# Nanobody changes at the interface with SdhE

The target is the FAD assembly factor SdhE from a Rhodospirillaceae bacterium.

Target sequence: MPAPLDIRRRQVRFRCWHRGTREMDLLLGRFADEHLVDLTEEGLGQLEALLEAPDPQLYAWYSGREPVPATYDTFVMRLFKNFRFTPPQP

Starting nanobody, numbered sequentially: EVQLVESGGGTVQPGGSLRLSCEVSGTGFRFLLWGWDRQAPGKQRELVATISKGGSINYADSVKGRFAISRDKDKNTVYLEMNNLKPEDTAVYYCDVMALDLRTGKYGESWGQGTQVTVSS

The two are predicted to dock like this:
Amino acid sequence: MPAPLDIRRRQVRFRCWHRGTREMDLLLGRFADEHLVDLTEEGLGQLEALLEAPDPQLYAWYSGREPVPATYDTFVMRLFKNFRFTPPQP
Amino acid sequence: EVQLVESGGGTVQPGGSLRLSCEVSGTGFRFLLWGWDRQAPGKQRELVATISKGGSINYADSVKGRFAISRDKDKNTVYLEMNNLKPEDTAVYYCDVMALDLRTGKYGESWGQGTQVTVSS
């Protein structure tokens, strides 16, 4: 039987790259490309839950403008806060 | 389980340079993120720099342009090159990693014992 985890990873990657703004697509999409293959079912679930938050709220937690609520203060959130994407500037 | 050994700290004059090293070991772990934190006396621990398995790098604003993080993948060693050091950089510097324990499926973060960096005139 194919593992549901592989299907969930592909779905999560798609969600990360299709947030609706260039900035969030790149931030979450690059994060997913970097780390998604290394997440267990627990980590994937943490990321799935994080992606349910509205992007302005998610970015406020990421940037440190607002504290991360306990519900979202997971290993994946800590990994995400340590991720930076700095594209080349024109 | 995970062992981190920092080295390369010391005392330098303002404008000087130091290179910190951290050798990371541990059987049965998948390492995801390497980094350096620092803690000055009476202050909270702060992030200095991180580098991911795929090579993505993050710096604190206060060190950007002066510090450079890198990895030697063959030796499982992470480095911090510190240039143009200022008295404000005086702190204990900690190597850290975020890793997956392959036996338990649990994630964790580990730190070394720290190495002192002192910048004094």

All structures and binding effects described here are computed predictions, not measurements.

## CDR1 and CDR2

The design with S to R at position 52 is predicted to bind worse than the starting nanobody, which remains the current lead. In CDR2, S52 hydrogen bonds to and rests against target E34. Arginine could complement that acid but may be too long for the site; without a reliable model of the complex, this is only an inference.

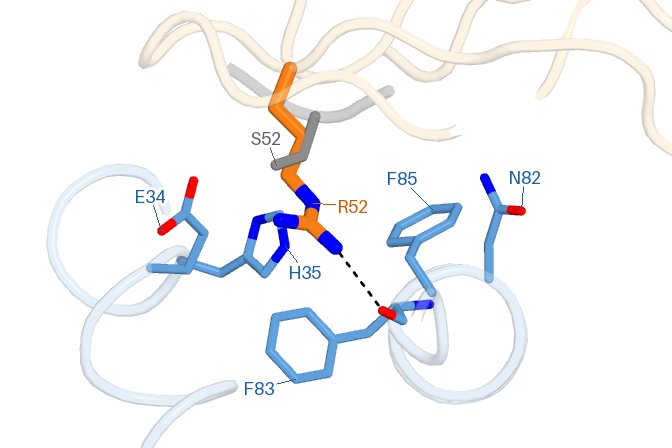
S to R at position 52 near target E34, H35 and F83, with the old side chain gray, the new one orange and target residues blue. The close-ups each come from a single predicted structure, whose polar contacts are dashed; the text goes by what most predictions agree on, which may be fewer bonds.

With L to Y at position 32, predicted binding is stronger than for the current lead, and the change is kept. This CDR1 residue still lies against target D38, F75 and L79 and gains a hydrogen bond to the D38 backbone, although binder Y107 loses contact with target L39. Tyrosine seems to suit a hydrophobic patch with a polar rim.

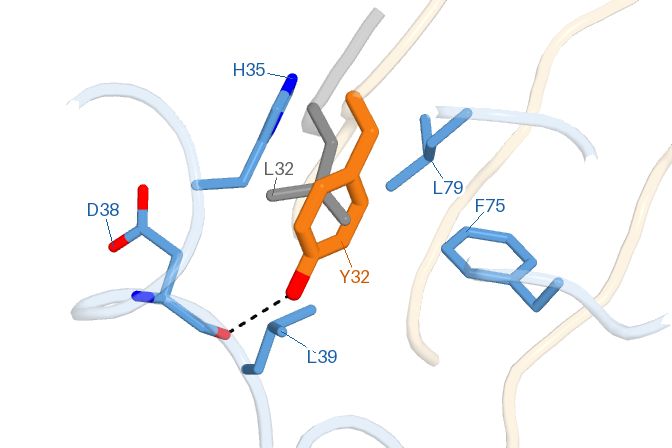
L to Y at position 32, beside target D38, F75 and L79.

The design with Y to V at position 59 shows better computed binding and becomes the current lead. Neither residue at this CDR2 position keeps a consistent contact with the target, so the contacts do not explain the gain.

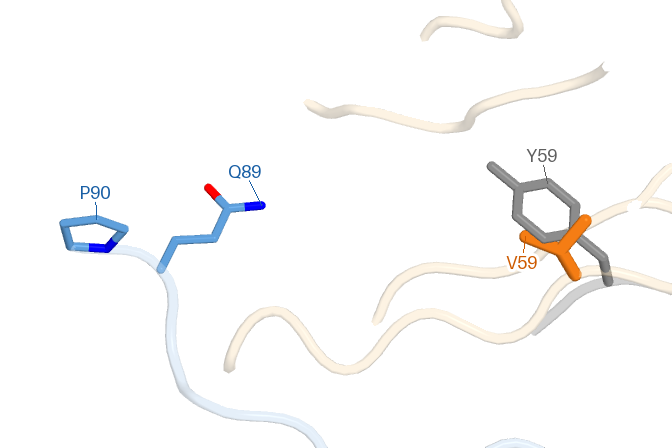
Y to V at position 59, with target Q89 and P90.

## The loops facing the target helices

Together, Y to H at position 32 and M to F at position 98 are expected to make the binder far inferior to the current lead. M98 in CDR3 contacts target F75, R78 and L79, sharing a patch with binder Y32. Histidine may cover it poorly, or a rigid phenylalanine may crowd it, but the modelled complex is uncertain and neither change is isolated.

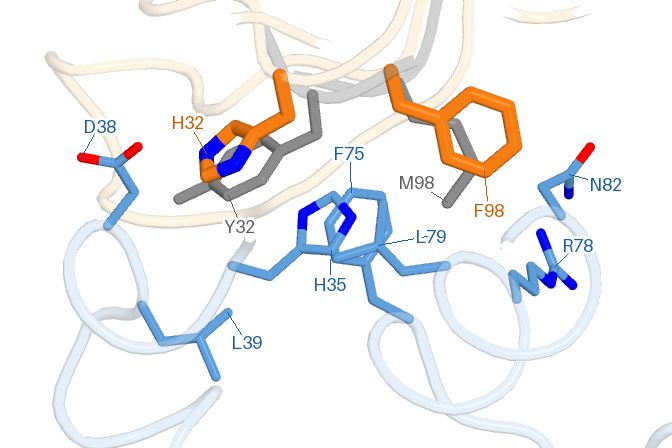
Y to H at position 32 and M to F at position 98, near target D38, F75, R78 and L79.

The predicted effect of G to H at position 54 with E to I at position 109 is to weaken binding greatly. In the lead, the G54 backbone hydrogen bonds to target E34, and E109 in CDR3 forms a salt bridge with target R78. The variant cannot be placed reliably; crowding in CDR2 and loss of the charge pair are both plausible causes.

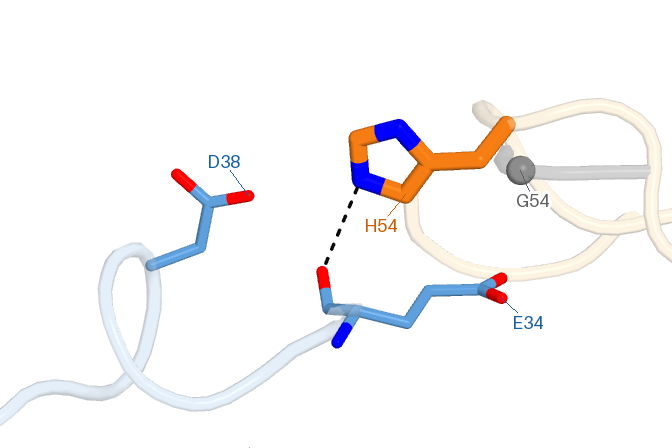
G to H at position 54, near target E34 and D38.

The design with S to F at position 56 is modelled to bind better and becomes the current lead. S56 touches target F83 and hydrogen bonds to the target R84 backbone, whereas F56 lies against target E34 and F83. Binder S52 and K53 gain contacts with target E34, and binder L33 with target L79, while binder N58 loses a hydrogen bond to target N82. Broader packing appears to outweigh the lost bonds.

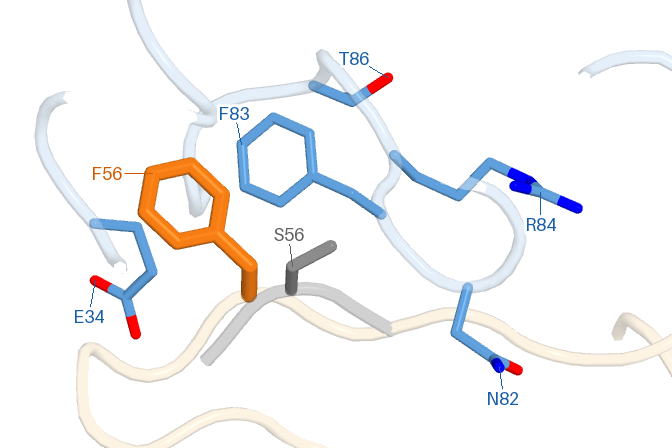
S to F at position 56, with target E34, F83 and R84.

With L to G at position 33 and G to Y at position 105, predicted binding is much weaker than for the current lead. In CDR1, glycine gives up the packing of L33 against target L79 and N82. In CDR3, Y105 reaches target T40, where G105 only grazed target E42. Losing the leucine may leave a gap, though the two effects cannot be separated.

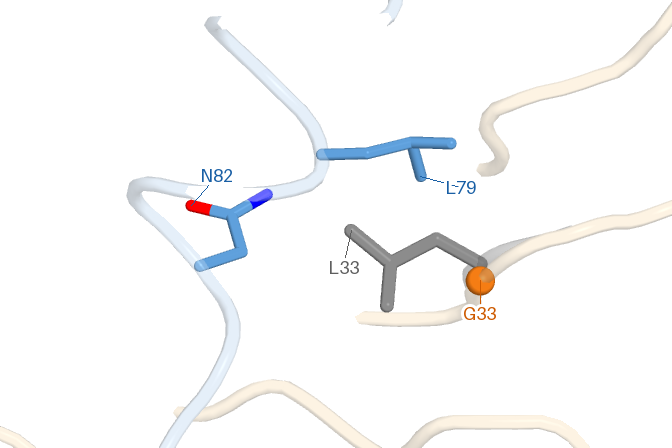
L to G at position 33, opposite target L79 and N82.

## CDR2 and the surrounding contacts

The design with I to Y at position 57 shows essentially unchanged computed binding and is not carried forward. I57 only brushes target R84, while Y57 rests against target Q89, a contact near the chain's end that seems to add little.

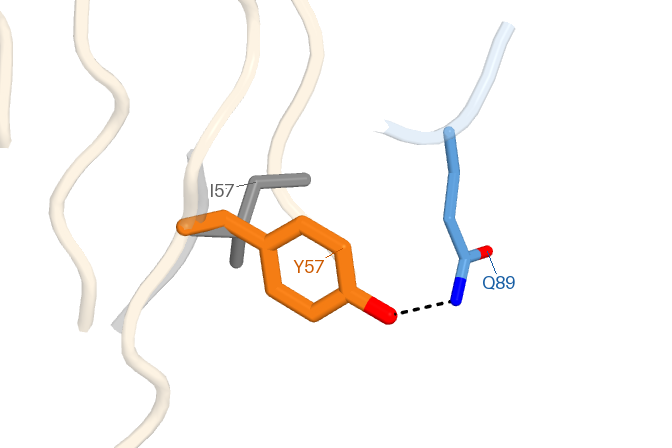
I to Y at position 57, beside target Q89.

Changing N to G at position 58 is expected to make the binder inferior to the current lead. N58 hydrogen bonds to and packs against target R84, which glycine scarcely reaches. New contacts form between binder Y32 and target H35, binder T50 and the target N82 backbone, and binder F56 and target R30, but apparently do not compensate.

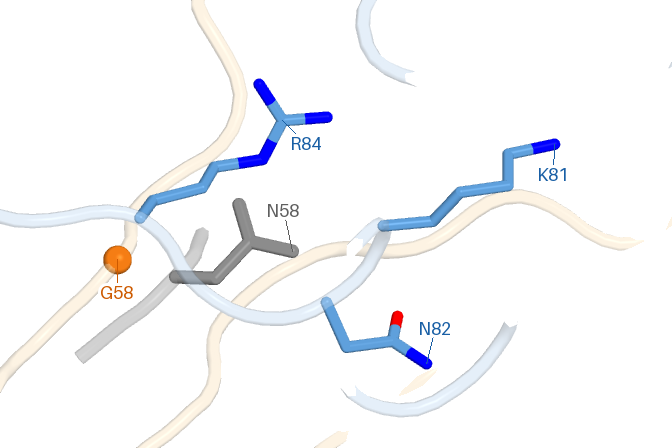
N to G at position 58, near target K81, N82 and R84.

The modelled effect of K to Y at position 53 with Y to I at position 107 is to weaken binding sharply. K53 forms a salt bridge with target D38, while Y107 in CDR3 hydrogen bonds to target T40 and covers target G43 and F75. The replacements lack the charge and the aromatic hydroxyl, respectively. Either loss could matter, and no dependable structure distinguishes them.

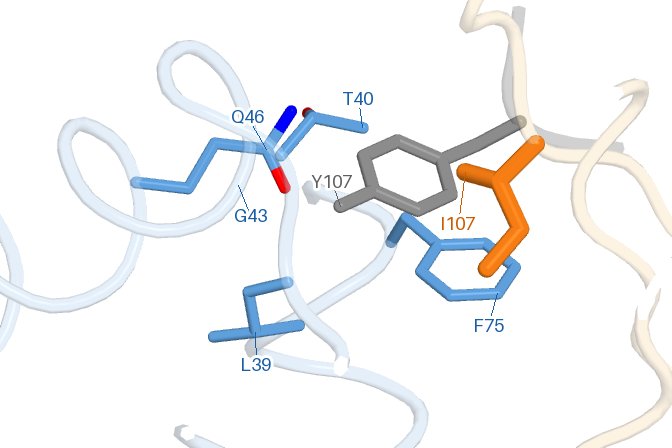
Y to I at position 107, overlaid on the earlier design's pose near target T40, G43 and F75.

The design with T to Q at position 50 is predicted to bind far worse than the current lead. T50 in CDR2 makes only slight contact with target N82. The longer glutamine may not fit, but its placement is uncertain and the contacts do not establish a cause.

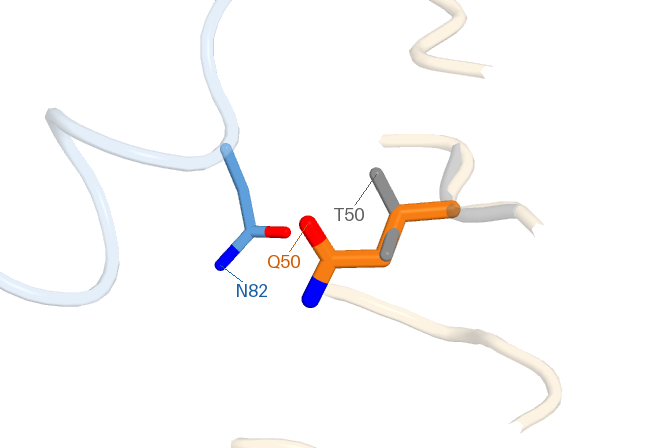
T to Q at position 50, overlaid on the earlier design's pose beside target N82.

With I to Y at position 57 and N to G at position 58 together, predicted binding is stronger, and this design becomes the current lead. G58 again gives up the hydrogen bond to target R84, and the same new contacts appear at binder Y32, T50 and F56. Now, however, Y57 forms backbone-to-backbone hydrogen bonds with target R84 and T86, packs against target T86 and P87, and hydrogen bonds to target Q89.

Alone, the tyrosine is neutral and the glycine unfavorable, so the gain depends on the pair. Glycine may let the backbones approach, while tyrosine holds the target's C-terminal tail in place.

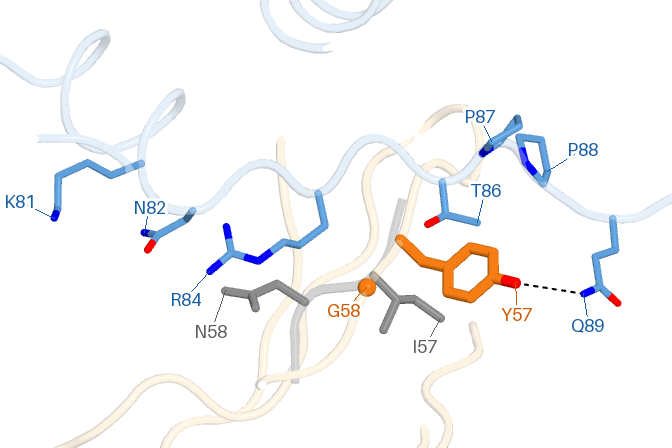
I to Y at position 57 and N to G at position 58, along target R84, T86, P87 and Q89.

## The patch around target F75

The design with Y to I at position 32 shows much poorer computed binding than the current lead. Isoleucine still touches target F75 and L79, but loses the tyrosine's packing with target H35, D38 and L39 and its hydrogen bond to the D38 backbone. As with the original leucine, hydrophobicity alone seems a poor substitute for tyrosine's reach and hydroxyl.

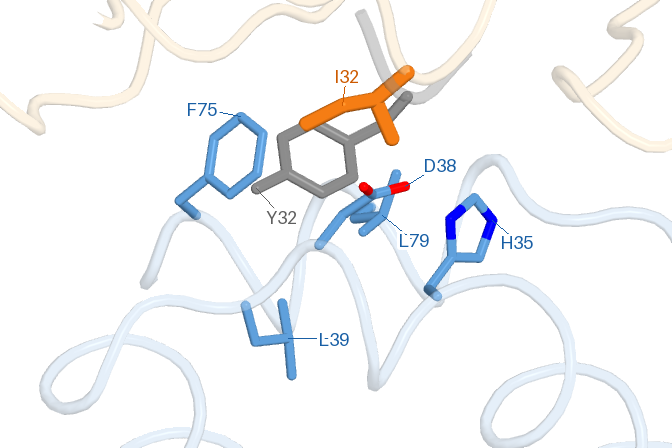
Y to I at position 32, among target H35, D38, L39, F75 and L79.

Changing Y to F at position 107 is expected to leave the binder inferior to the current lead. The ring still lies against target T40, G43 and F75, but the hydrogen bonds to T40 disappear, as does the bond from binder Y57 to target Q89. Since only a hydroxyl is removed, that group probably helps anchor CDR3.

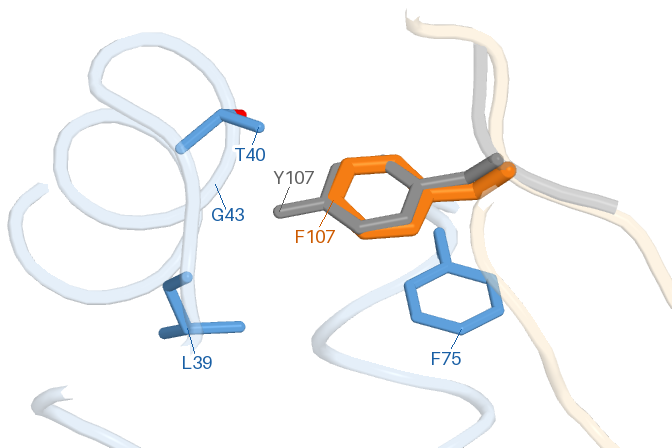
Y to F at position 107, with target T40, G43 and F75.

## The target's tail and CDR3

The predicted effect of G to D at position 58 is to weaken binding greatly. Aspartate forms a salt bridge with target R84, which glycine hardly contacts, but binder Y57 loses its backbone pairing with target R84 and T86 and its packing against target P87. Like asparagine, aspartate seems to obstruct a backbone fit worth more than its own contact.

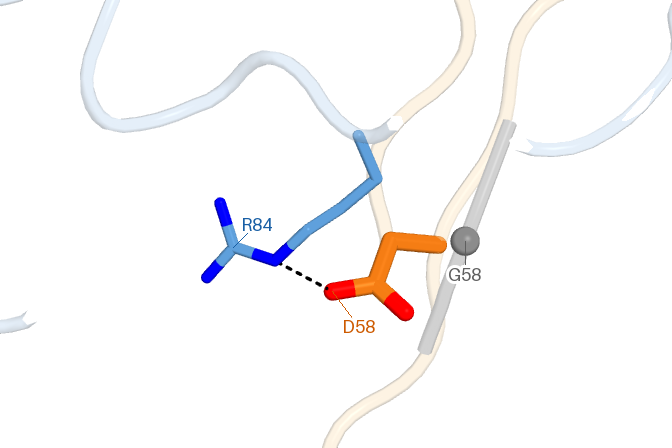
G to D at position 58, beside target R84.

The design with G to I at position 55 and F to M at position 56 is modelled to bind far worse than the current lead. I55 loses the glycine's light contacts with target E34 and the tail. M56 retains target R30, E34, F83 and F85 but not P87 or P88, and binder Y57 loses target P87 and Q89. Either change could be loosening the tail.

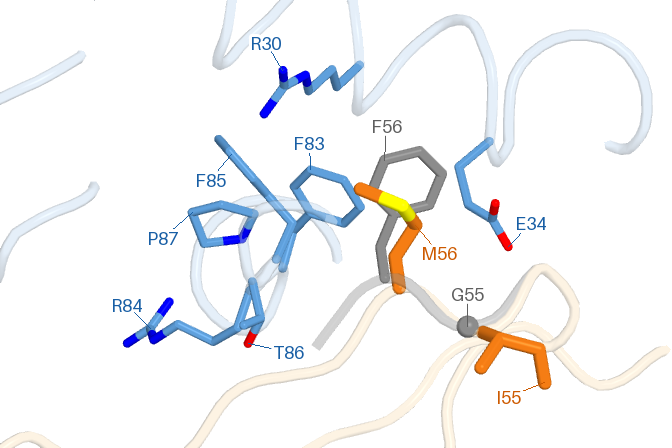
G to I at position 55 and F to M at position 56, near target E34, F83, F85 and P87.

With Y to Q at position 107 and G to T at position 108, predicted binding is much weaker than for the current lead. Q107 keeps only target F75, losing target G43 and the hydrogen bonds to target T40. T108, like the glycine, merely grazes F75. Binder E109 gains packing, while Y32, F56 and Y57 lose contacts. This fits a preference for tyrosine at 107, although threonine may also distort the loop.

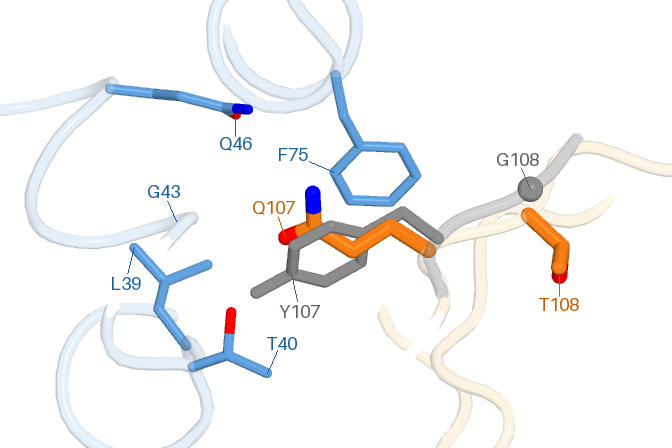
Y to Q at position 107 and G to T at position 108, near target T40, G43 and F75.

## The whole interface

The best design carries Y32, F56, Y57, G58 and V59. It is predicted to bind far better than the starting nanobody, with a confidently modelled interface.

Final sequence: EVQLVESGGGTVQPGGSLRLSCEVSGTGFRFYLWGWDRQAPGKQRELVATISKGGFYGVADSVKGRFAISRDKDKNTVYLEMNNLKPEDTAVYYCDVMALDLRTGKYGESWGQGTQVTVSS

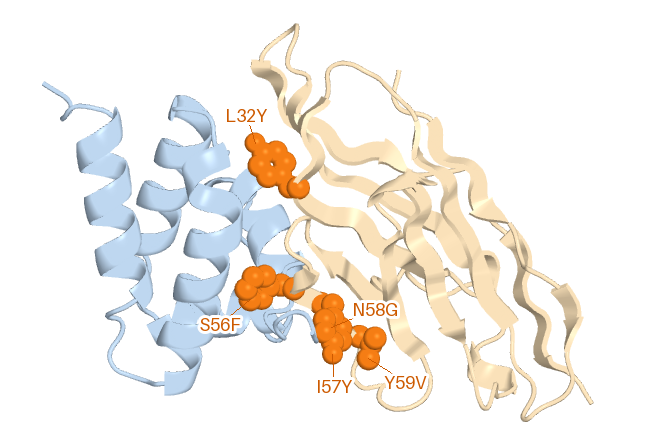
The final complex, with the target pale blue, the binder pale orange and side chains that differ from the start as orange spheres.

The predictions favor tyrosines at binder positions 32 and 107, whose rings cover the patch around target F75 while hydrogen bonding to target D38 and T40, respectively. Along the target's tail, they favor an aromatic F56 and Y57 paired with G58, which appears to permit backbone pairing. V59 is favored for no evident structural reason.

They also support keeping small polar residues at binder positions 50 and 52. Hydrophobic L33 and M98, charged K53 and E109, and glycines 54, 55 and 108 look worth retaining, though that evidence comes only from paired changes. The predictions disfavor long side chains at 50 or 52, an aliphatic residue at 32, loss of the hydroxyl at 107, and trading the backbone fit beside position 58 for a salt bridge.